Interface mutations in a minibinder against an ADF-H domain-containing protein

The site on this ADF-H domain-containing protein from Pancrustacea posed a problem of mixed chemistry. A largely nonpolar helix lay beside loops that carried both valines and charged side chains, so a binder had to cover hydrophobic surface while leaving the neighbouring charges paired or solvated.

Target sequence: MSHNVKVCDIGDDVKEALKKFRFRKSETNAALILKVDREKQLIRIEDLIEDVSLDDLRETHLPSHQPRFVVYCYRMEHADGRVSFPMCFIFITPRDSQMELQIMYAGTKLALQKEADLTRVYEVRELDELTEEWLQEKLSK

Starting sequence of the 91-residue minibinder: SEEEDEGLTEEEKAQAKKEGEILMRFMRRLYKSIMENLDKSGYSEEEIRAVKSYYNQMEYYYKQAYYKRLWRTLNKLFPYIFKFVRAFDAQ

In silico complex, binder last:
Amino acid sequence: MSHNVKVCDIGDDVKEALKKFRFRKSETNAALILKVDREKQLIRIEDLIEDVSLDDLRETHLPSHQPRFVVYCYRMEHADGRVSFPMCFIFITPRDSQMELQIMYAGTKLALQKEADLTRVYEVRELDELTEEWLQEKLSK
Amino acid sequence: SEEEDEGLTEEEKAQAKKEGEILMRFMRRLYKSIMENLDKSGYSEEEIRAVKSYYNQMEYYYKQAYYKRLWRTLNKLFPYIFKFVRAFDAQ
Repeated sequence: MSHNVKVCDIGDDVKEALKKFRFRKSETNAALILKVDREKQLIRIEDLIEDVSLDDLRETHLPSHQPRFVVYCYRMEHADGRVSFPMCFIFITPRDSQMELQIMYAGTKLALQKEADLTRVYEVRELDELTEEWLQEKLSK
Repeated sequence: SEEEDEGLTEEEKAQAKKEGEILMRFMRRLYKSIMENLDKSGYSEEEIRAVKSYYNQMEYYYKQAYYKRLWRTLNKLFPYIFKFVRAFDAQ
């Protein structure tokens, strides 16, 4: 109650999906896209997309002027030929989004981040920033 | 003096009211959370007064069906609310 601000509720379907997504057998890129249902003040699943590049996600599956949360499994090929599948929690919050939506997403981020139980947490303030180069740079830290 | 329903059809007026109801349901929940957590907000006394004043303006404008003013008041309140919700981030 005190300092655990949770502006929107997190649906049970989202909780189950986060668990399933986190423990999926990783072979390809994948994205779980989560959206605020403004009227119900509730986080819902917008889409689950297998075998999607970050560029395709940015260009065809994400809005330019509304926030979203994305859990992205990135198939990362390392210089030594090793492949890993870092799981990233990405908050997309374009500056020109409706202010009510920006507040709803920002005020729910921490609770959702804890539910996802992920340590790679990233944020972009414009959709155009969401590039593979950007992600590789974030992952190199 | 702004005419909130100037030129609106009855359907448009009903939609504006519905949007205002959704907004105010959200704002009442949020405002309660802010007031219960003022000690963790990082707000100065001046910021607390501004938040209370803008929130009270939103309630008044909603009750008067002044929906354009309601949304404009939210724009003014936004930086304070954004600061509050981000105070709990690990950044």

Binder helix 1 initially faced target Val7, Asp9 and the loop from Arg38 to Gln41, and also reached the target helix containing Met99 to Leu110. Binder helix 3 lay along that helix and against target Val5. All structures and binding effects described here, however plausible, were computed and not measured. Each mutant was made from the incumbent, the best design at that point, and compared with it.

Mutant 1. With F84N, the binder ranked alongside the incumbent in predicted binding. Phe84, on binder helix 3, had packed against target Val5, which the smaller, polar asparagine only grazed. Binder Phe82 gained contact with target Gln102, while binder Arg29 lost its hydrogen bond to target Gln41. The ring at position 84 appeared dispensable in this setting, but the mutation was not kept.

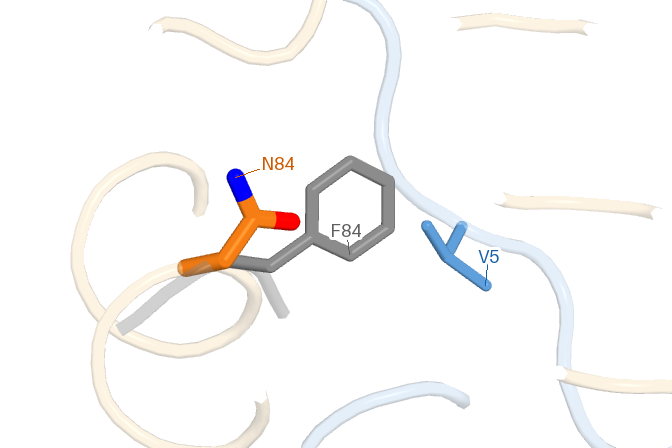
F84N beside target Val5, with the old side chain in gray, the new one in orange and the target in blue. These views use one predicted model apiece and draw its polar contacts as dashes; only those that persist from model to model count as bonds in the text.

Mutant 2. V85W gave a computed loss in affinity and was discarded. Val85, on binder helix 3, had rested on target Ala106 and Gly107, whose minimal side chains leave a shallow surface on the helix. The mutant could not be placed with confidence, so its contacts were unknown. The fused rings of tryptophan may have exceeded the available space.

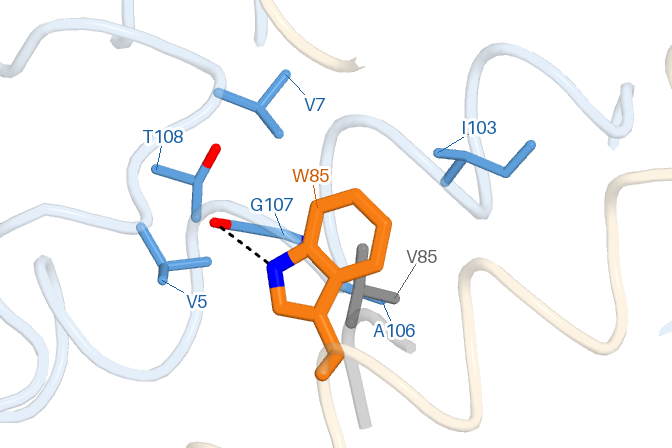
V85W with target Val5, Val7, Ile103, Ala106, Gly107 and Thr108.

Mutant 3. I22E yielded a binder expected to grip the target far less firmly than the incumbent. Ile22, on binder helix 1, had packed against target Arg38 and Glu39, and no reliable pose emerged without it. Charged side chains have hydrocarbon stems that can support nonpolar packing. Glutamate probably gave up that packing while bringing a like charge near target Glu39. Isoleucine was retained.

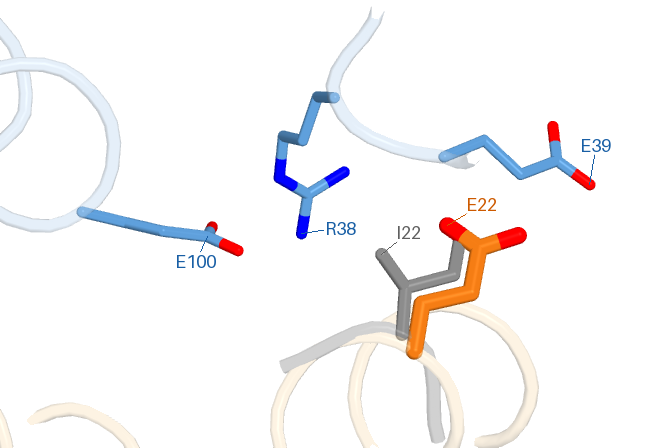
I22E laid onto the earlier design's pose, with target Arg38, Glu39 and Glu100.

Mutant 4. For this binder, E19K+D89E was predicted to hinder binding. Glu19, on binder helix 1, had formed a salt bridge with target Arg38, whereas Asp89, on binder helix 3, had only brushed target Lys109 and Leu110. The mutant's placement was uncertain. Charge reversal at position 19 was the more obvious suspect, but the pair could not separate the two effects. Neither mutation was kept.

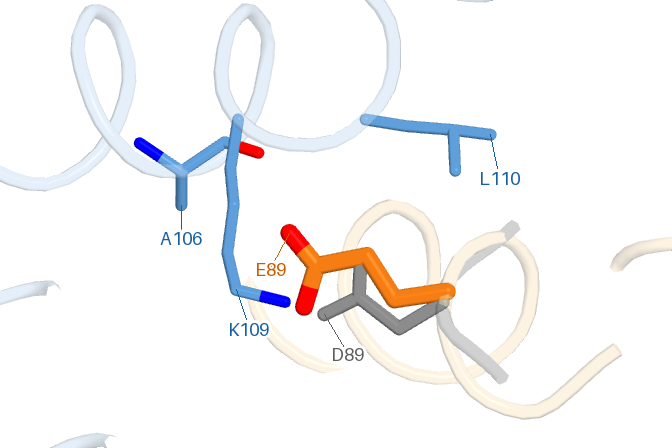
D89E with target Ala106, Lys109 and Leu110.

Mutant 5. With E19K alone, the binder ranked below the incumbent in predicted binding, so the reversal was sufficient to cause a loss. Again there was no dependable pose. Lysine presumably replaced the attraction to target Arg38 with repulsion, and the starting design remained the incumbent.

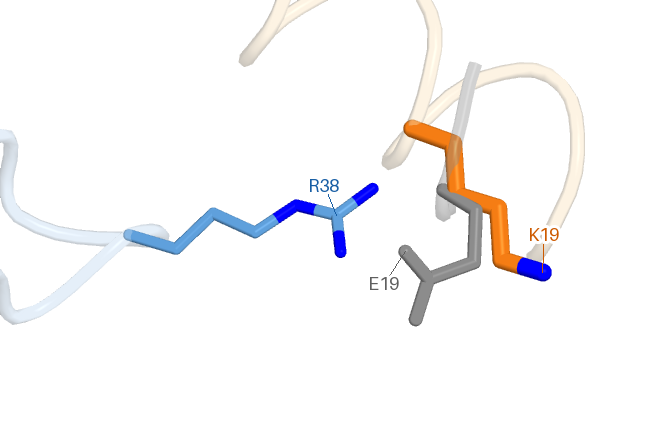
E19K with target Arg38.

Mutant 6. R25K produced essentially no change in computed affinity. Arg25, on binder helix 1, had donated a hydrogen bond to the backbone of target Glu39. Lysine kept the positive charge but made only glancing contact with target Glu39 and Gln41, and binder Arg29 lost its bond to the latter. These hydrogen bonds seemed to add little, perhaps because water could replace them. Arginine stayed.

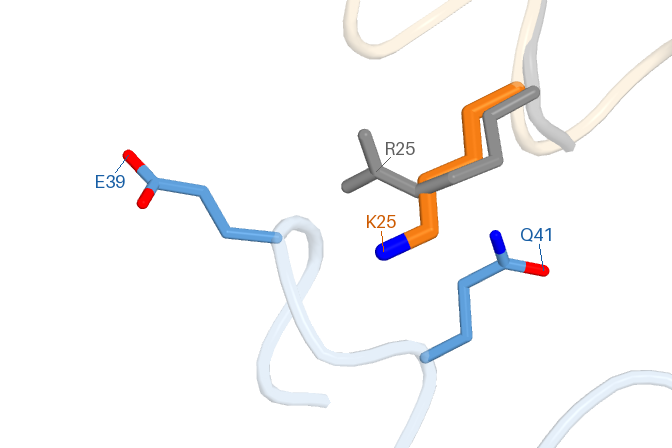
R25K with target Glu39 and Gln41.

Mutant 7. K18H yielded a binder modelled to hold the target about as firmly as the incumbent. Lysine and histidine at this position on binder helix 1 both lay just within reach of target Glu39, so there was apparently little to gain or lose. The hydrogen bond from binder Arg29 to target Gln41 again disappeared without evident cost. The mutation was not adopted.

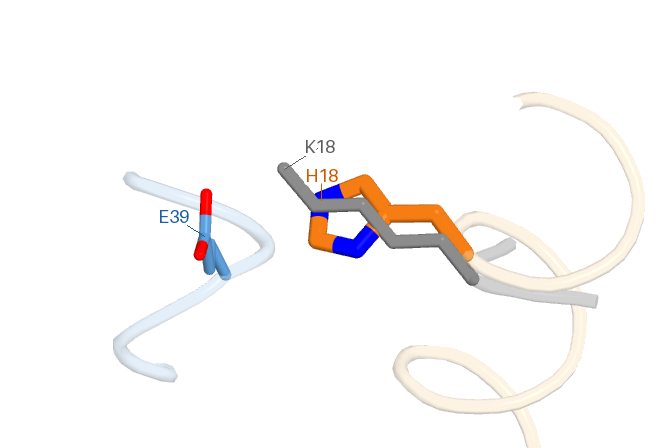
K18H with target Glu39.

Mutant 8. E19D+V85F was predicted to help binding greatly, and this mutant became the incumbent. On binder helix 1, the shorter Asp19 preserved the salt bridge to target Arg38. On binder helix 3, Phe85 covered target Ala106 and Gly107, as valine had, and extended to target Val5 and Ile103. New hydrogen bonds joined the backbone of binder Ile22 to target Gln41, and binder Arg29 to the backbone of target Val7, while binder Leu23 drew back from target Glu100. A single ring plausibly filled a space too large for valine and too small for tryptophan, although this comparison could not divide the credit between the mutations.

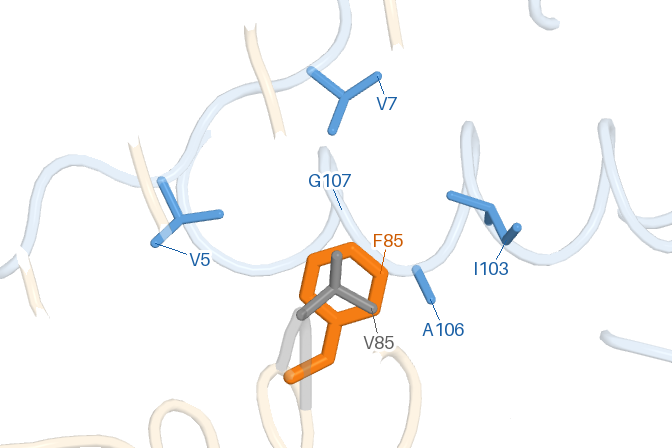
V85F with target Val5, Val7, Ile103, Ala106 and Gly107.

Mutant 9. With L23F, predicted binding fell below that of the new incumbent. Leu23, on binder helix 1, had scarcely reached target Glu100, whereas phenylalanine packed against it. Binder Phe82 also gained contact with target Ala106, but packing was lost between binder Phe26 and target Gln41 and between binder Trp71 and target Glu100. The added ring may have displaced its neighbours while crowding a carboxylate that favors water. Leucine was retained.

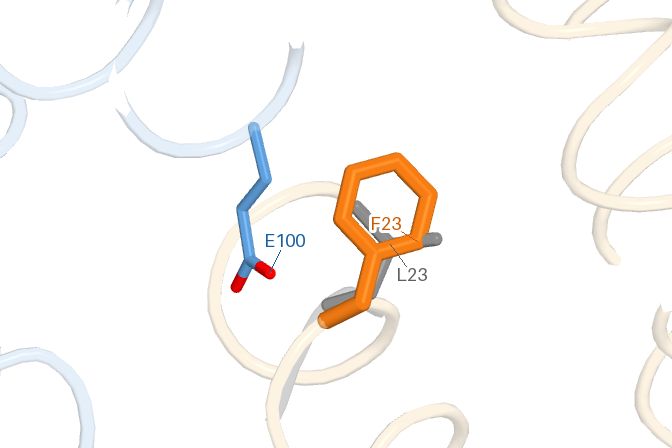
L23F with target Glu100.

Mutant 10. F84M+F85V gave a large computed loss in affinity and was rejected. Both rings on binder helix 3 had touched target Val5, and binder Phe85 had also covered target Ile103, Ala106 and Gly107. The mutant had no trustworthy pose. Because position 84 had earlier tolerated asparagine, the return to valine at 85 was the likelier cause, though a contribution from methionine could not be excluded.

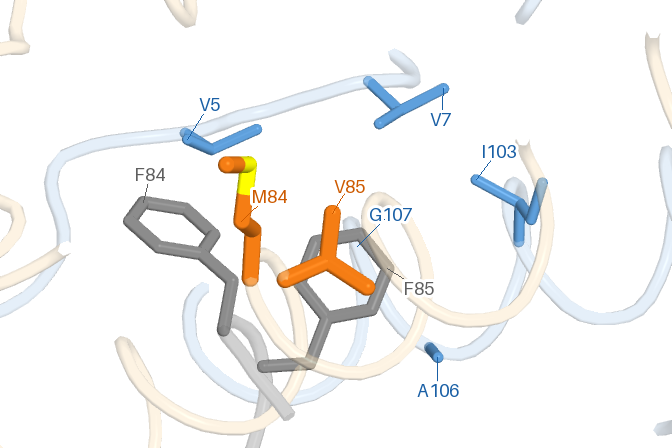
F84M+F85V with target Val5, Val7, Ile103, Ala106 and Gly107.

Mutant 11. F26L yielded a binder expected to grip more firmly than the incumbent, and it was carried forward. Phe26, on binder helix 1, had contacted target Val7, Gln41, Glu100, Ile103 and Met104. Leucine kept the nonpolar partners and released the glutamine and glutamate. Binder Arg29 and Leu30 now packed against target Val7, although binder Phe85 lost its packing with target Val5. The smaller aliphatic side chain may have let helix 1 settle more closely onto the hydrophobic surface.

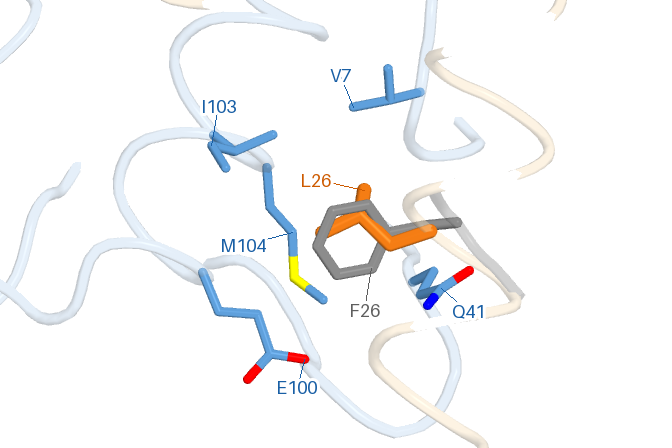
F26L with target Val7, Gln41, Glu100, Ile103 and Met104.

Mutant 12. For this binder, F85A was predicted to hinder binding severely. Binder Phe85 had spanned target Ile103, Ala106 and Gly107, and the alanine mutant could not be positioned reliably. A methyl group presumably left that surface uncovered. This single mutation isolated the importance of the ring, which was retained.

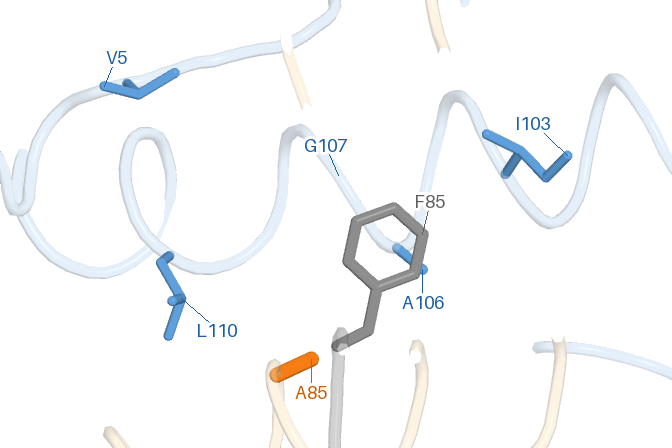
F85A with target Val5, Ile103, Ala106, Gly107 and Leu110.

Mutant 13. With F78K, the binder ranked about level with the incumbent in modelled binding. Phe78, on binder helix 3, had lain against target Met99, Gln102 and Ile103, of which lysine kept only the methionine. Binder Leu74 and Phe82 took up contact with target Ile103, the latter also with target Gln102, which may have compensated. Binder Leu26 and Leu30 lost packing with target Ile103 and Val7, respectively. The incumbent stood.

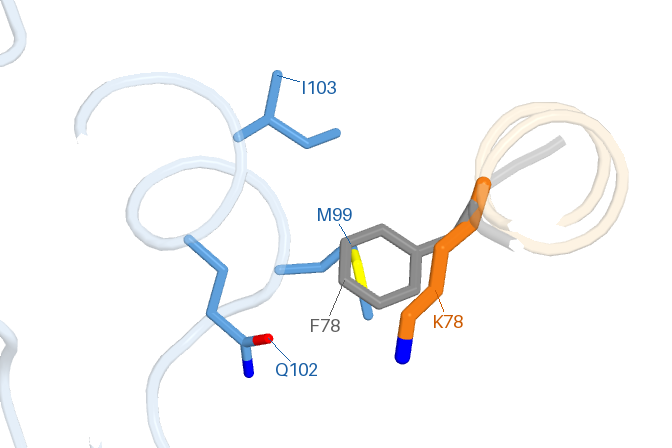
F78K with target Met99, Gln102 and Ile103.

Mutant 14. N75L+R86L, both on binder helix 3, left computed affinity about unchanged. Leucine at 75 packed against target Met99, as asparagine had. Leucine at 86 made no persistent target contact, giving up a salt bridge to target Glu123 but also removing a positive charge near target Arg125. The lost attraction and repulsion may have cancelled, as might the two mutations themselves. Neither was kept.

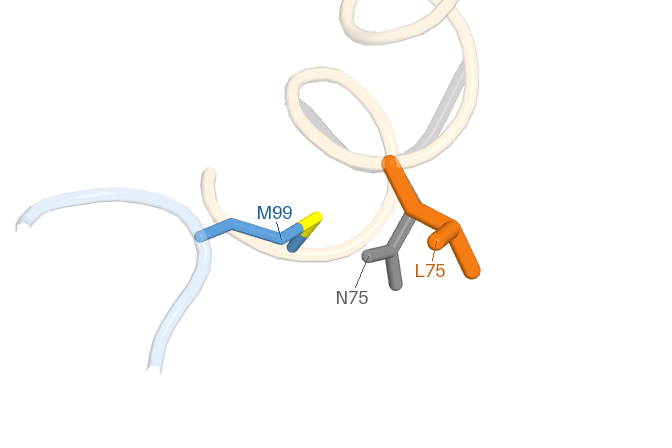
N75L with target Met99.

Mutant 15. K40R yielded a binder predicted to hold on about as firmly as the incumbent. Lys40, on binder helix 1, had no stable target partner by this stage, and arginine merely skimmed target Met1. Exchanging one positive side chain for another at the edge of the interface seemed to matter little, and lysine stayed.

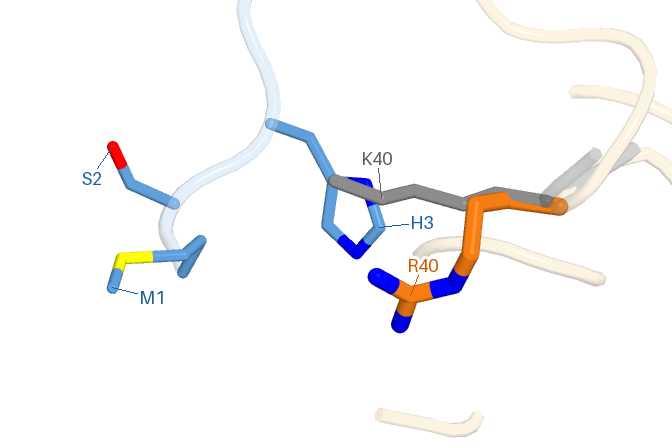
K40R with target Met1, Ser2 and His3.

Mutant 16. K18R+L23I, both on binder helix 1, was computed to hinder binding and was dropped. Binder Lys18 had by now formed a salt bridge with target Glu39, which arginine did not maintain. Isoleucine at 23 pressed on target Glu100, which leucine had only grazed. Binder Phe82 gained packing with target Gln102, Ile103 and Ala106, but binder Arg25 lost its hydrogen bond to target Gln41, and binder Arg29 and Leu30 lost packing with target Val7. Either mutation could have been responsible, although the closer contact at position 23 echoed L23F.

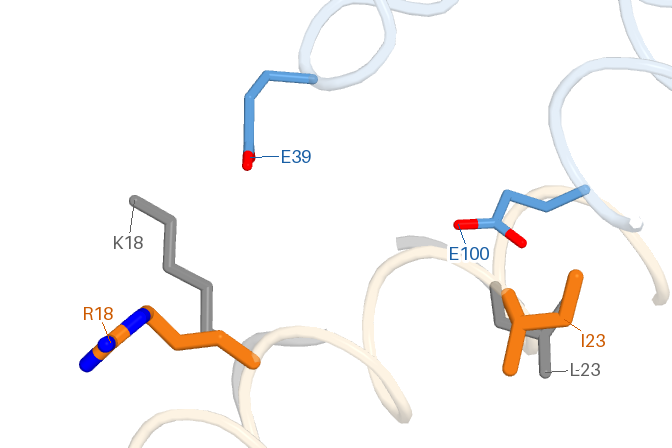
K18R+L23I with target Glu39 and Glu100.

Mutant 17. With I22E, now made in the current incumbent, the binder ranked lower in predicted binding. Binder Ile22 had packed against target Arg38 and Glu39, with its backbone hydrogen-bonded to target Gln41. The mutant adopted a different pose, in which the glutamate paired with target Arg125. That salt bridge apparently did not repay the loss of the original arrangement, and isoleucine was again retained.

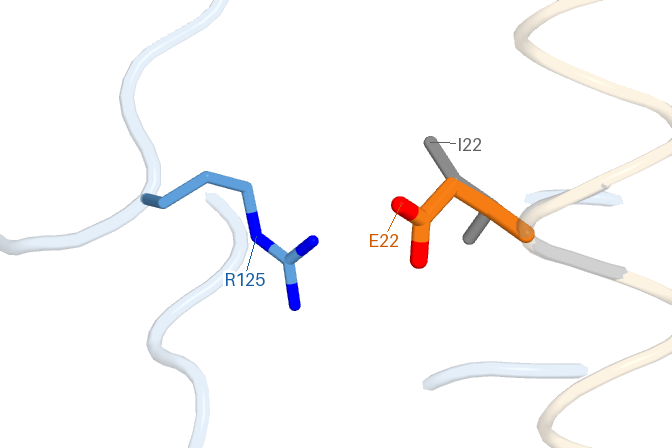
I22E with target Arg125, the old binder laid onto the new pose.

Mutant 18. F88M gave a computed gain in affinity and was adopted. Phe88, on binder helix 3, had touched target Val5 and Leu110, whereas methionine kept only the valine. Elsewhere, binder Leu74 gained packing with target Ile103, binder Phe82 did so with target Gln102 and Ile103, and binder Arg86 no longer sat close to target Arg125. The local contacts did not explain the gain, but the flexible side chain may have allowed the whole helix to seat better.

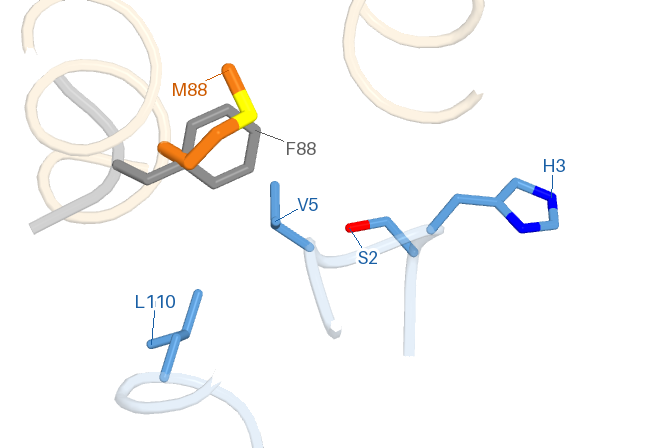
F88M with target Ser2, His3, Val5 and Leu110.

The best design overall was mutant 18, which carried E19D+F26L+V85F+F88M. It ranked far above the starting design in predicted binding, and its interface was modelled with confidence.

Final sequence: SEEEDEGLTEEEKAQAKKDGEILMRLMRRLYKSIMENLDKSGYSEEEIRAVKSYYNQMEYYYKQAYYKRLWRTLNKLFPYIFKFFRAMDAQ

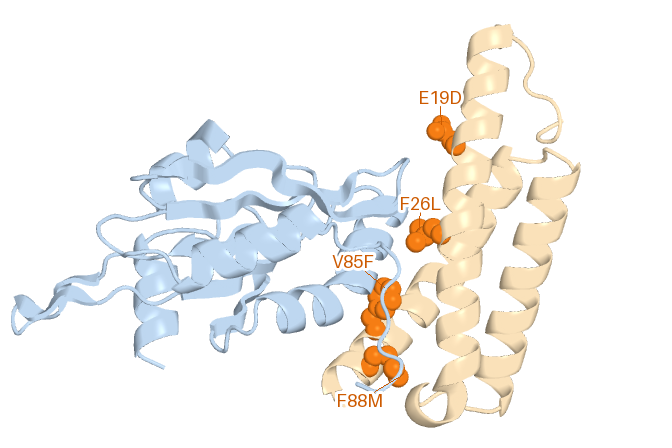
The whole final complex, with the target in pale blue, the binder in pale orange and the side chains that differ from the start as orange spheres.

Taken together, the predictions favored a nonpolar core of carefully sized side chains. On binder helix 3, the clearest preference was for phenylalanine at 85, over target Val5, Ile103, Ala106 and Gly107. Elsewhere, aliphatic side chains outranked phenylalanine: leucine at binder position 26, against target Val7, Ile103 and Met104, and methionine at binder position 88, against target Val5. At the charged loop, the models favored an acidic residue at binder position 19 to pair with target Arg38, and nonpolar isoleucine at 22 to lie on target Arg38 and Glu39. Binder Lys18, Arg29 and Asp89 added salt bridges to target Glu39, Asp9 and Lys109, respectively, though their individual value was not isolated.

Binder positions 25, 40, 78 and 84, and 75 and 86 together, tolerated substitution without predicted benefit. The predictions disfavored lysine at binder position 19, glutamate at 22, added bulk at 23 against target Glu100, and either a small side chain or tryptophan at 85.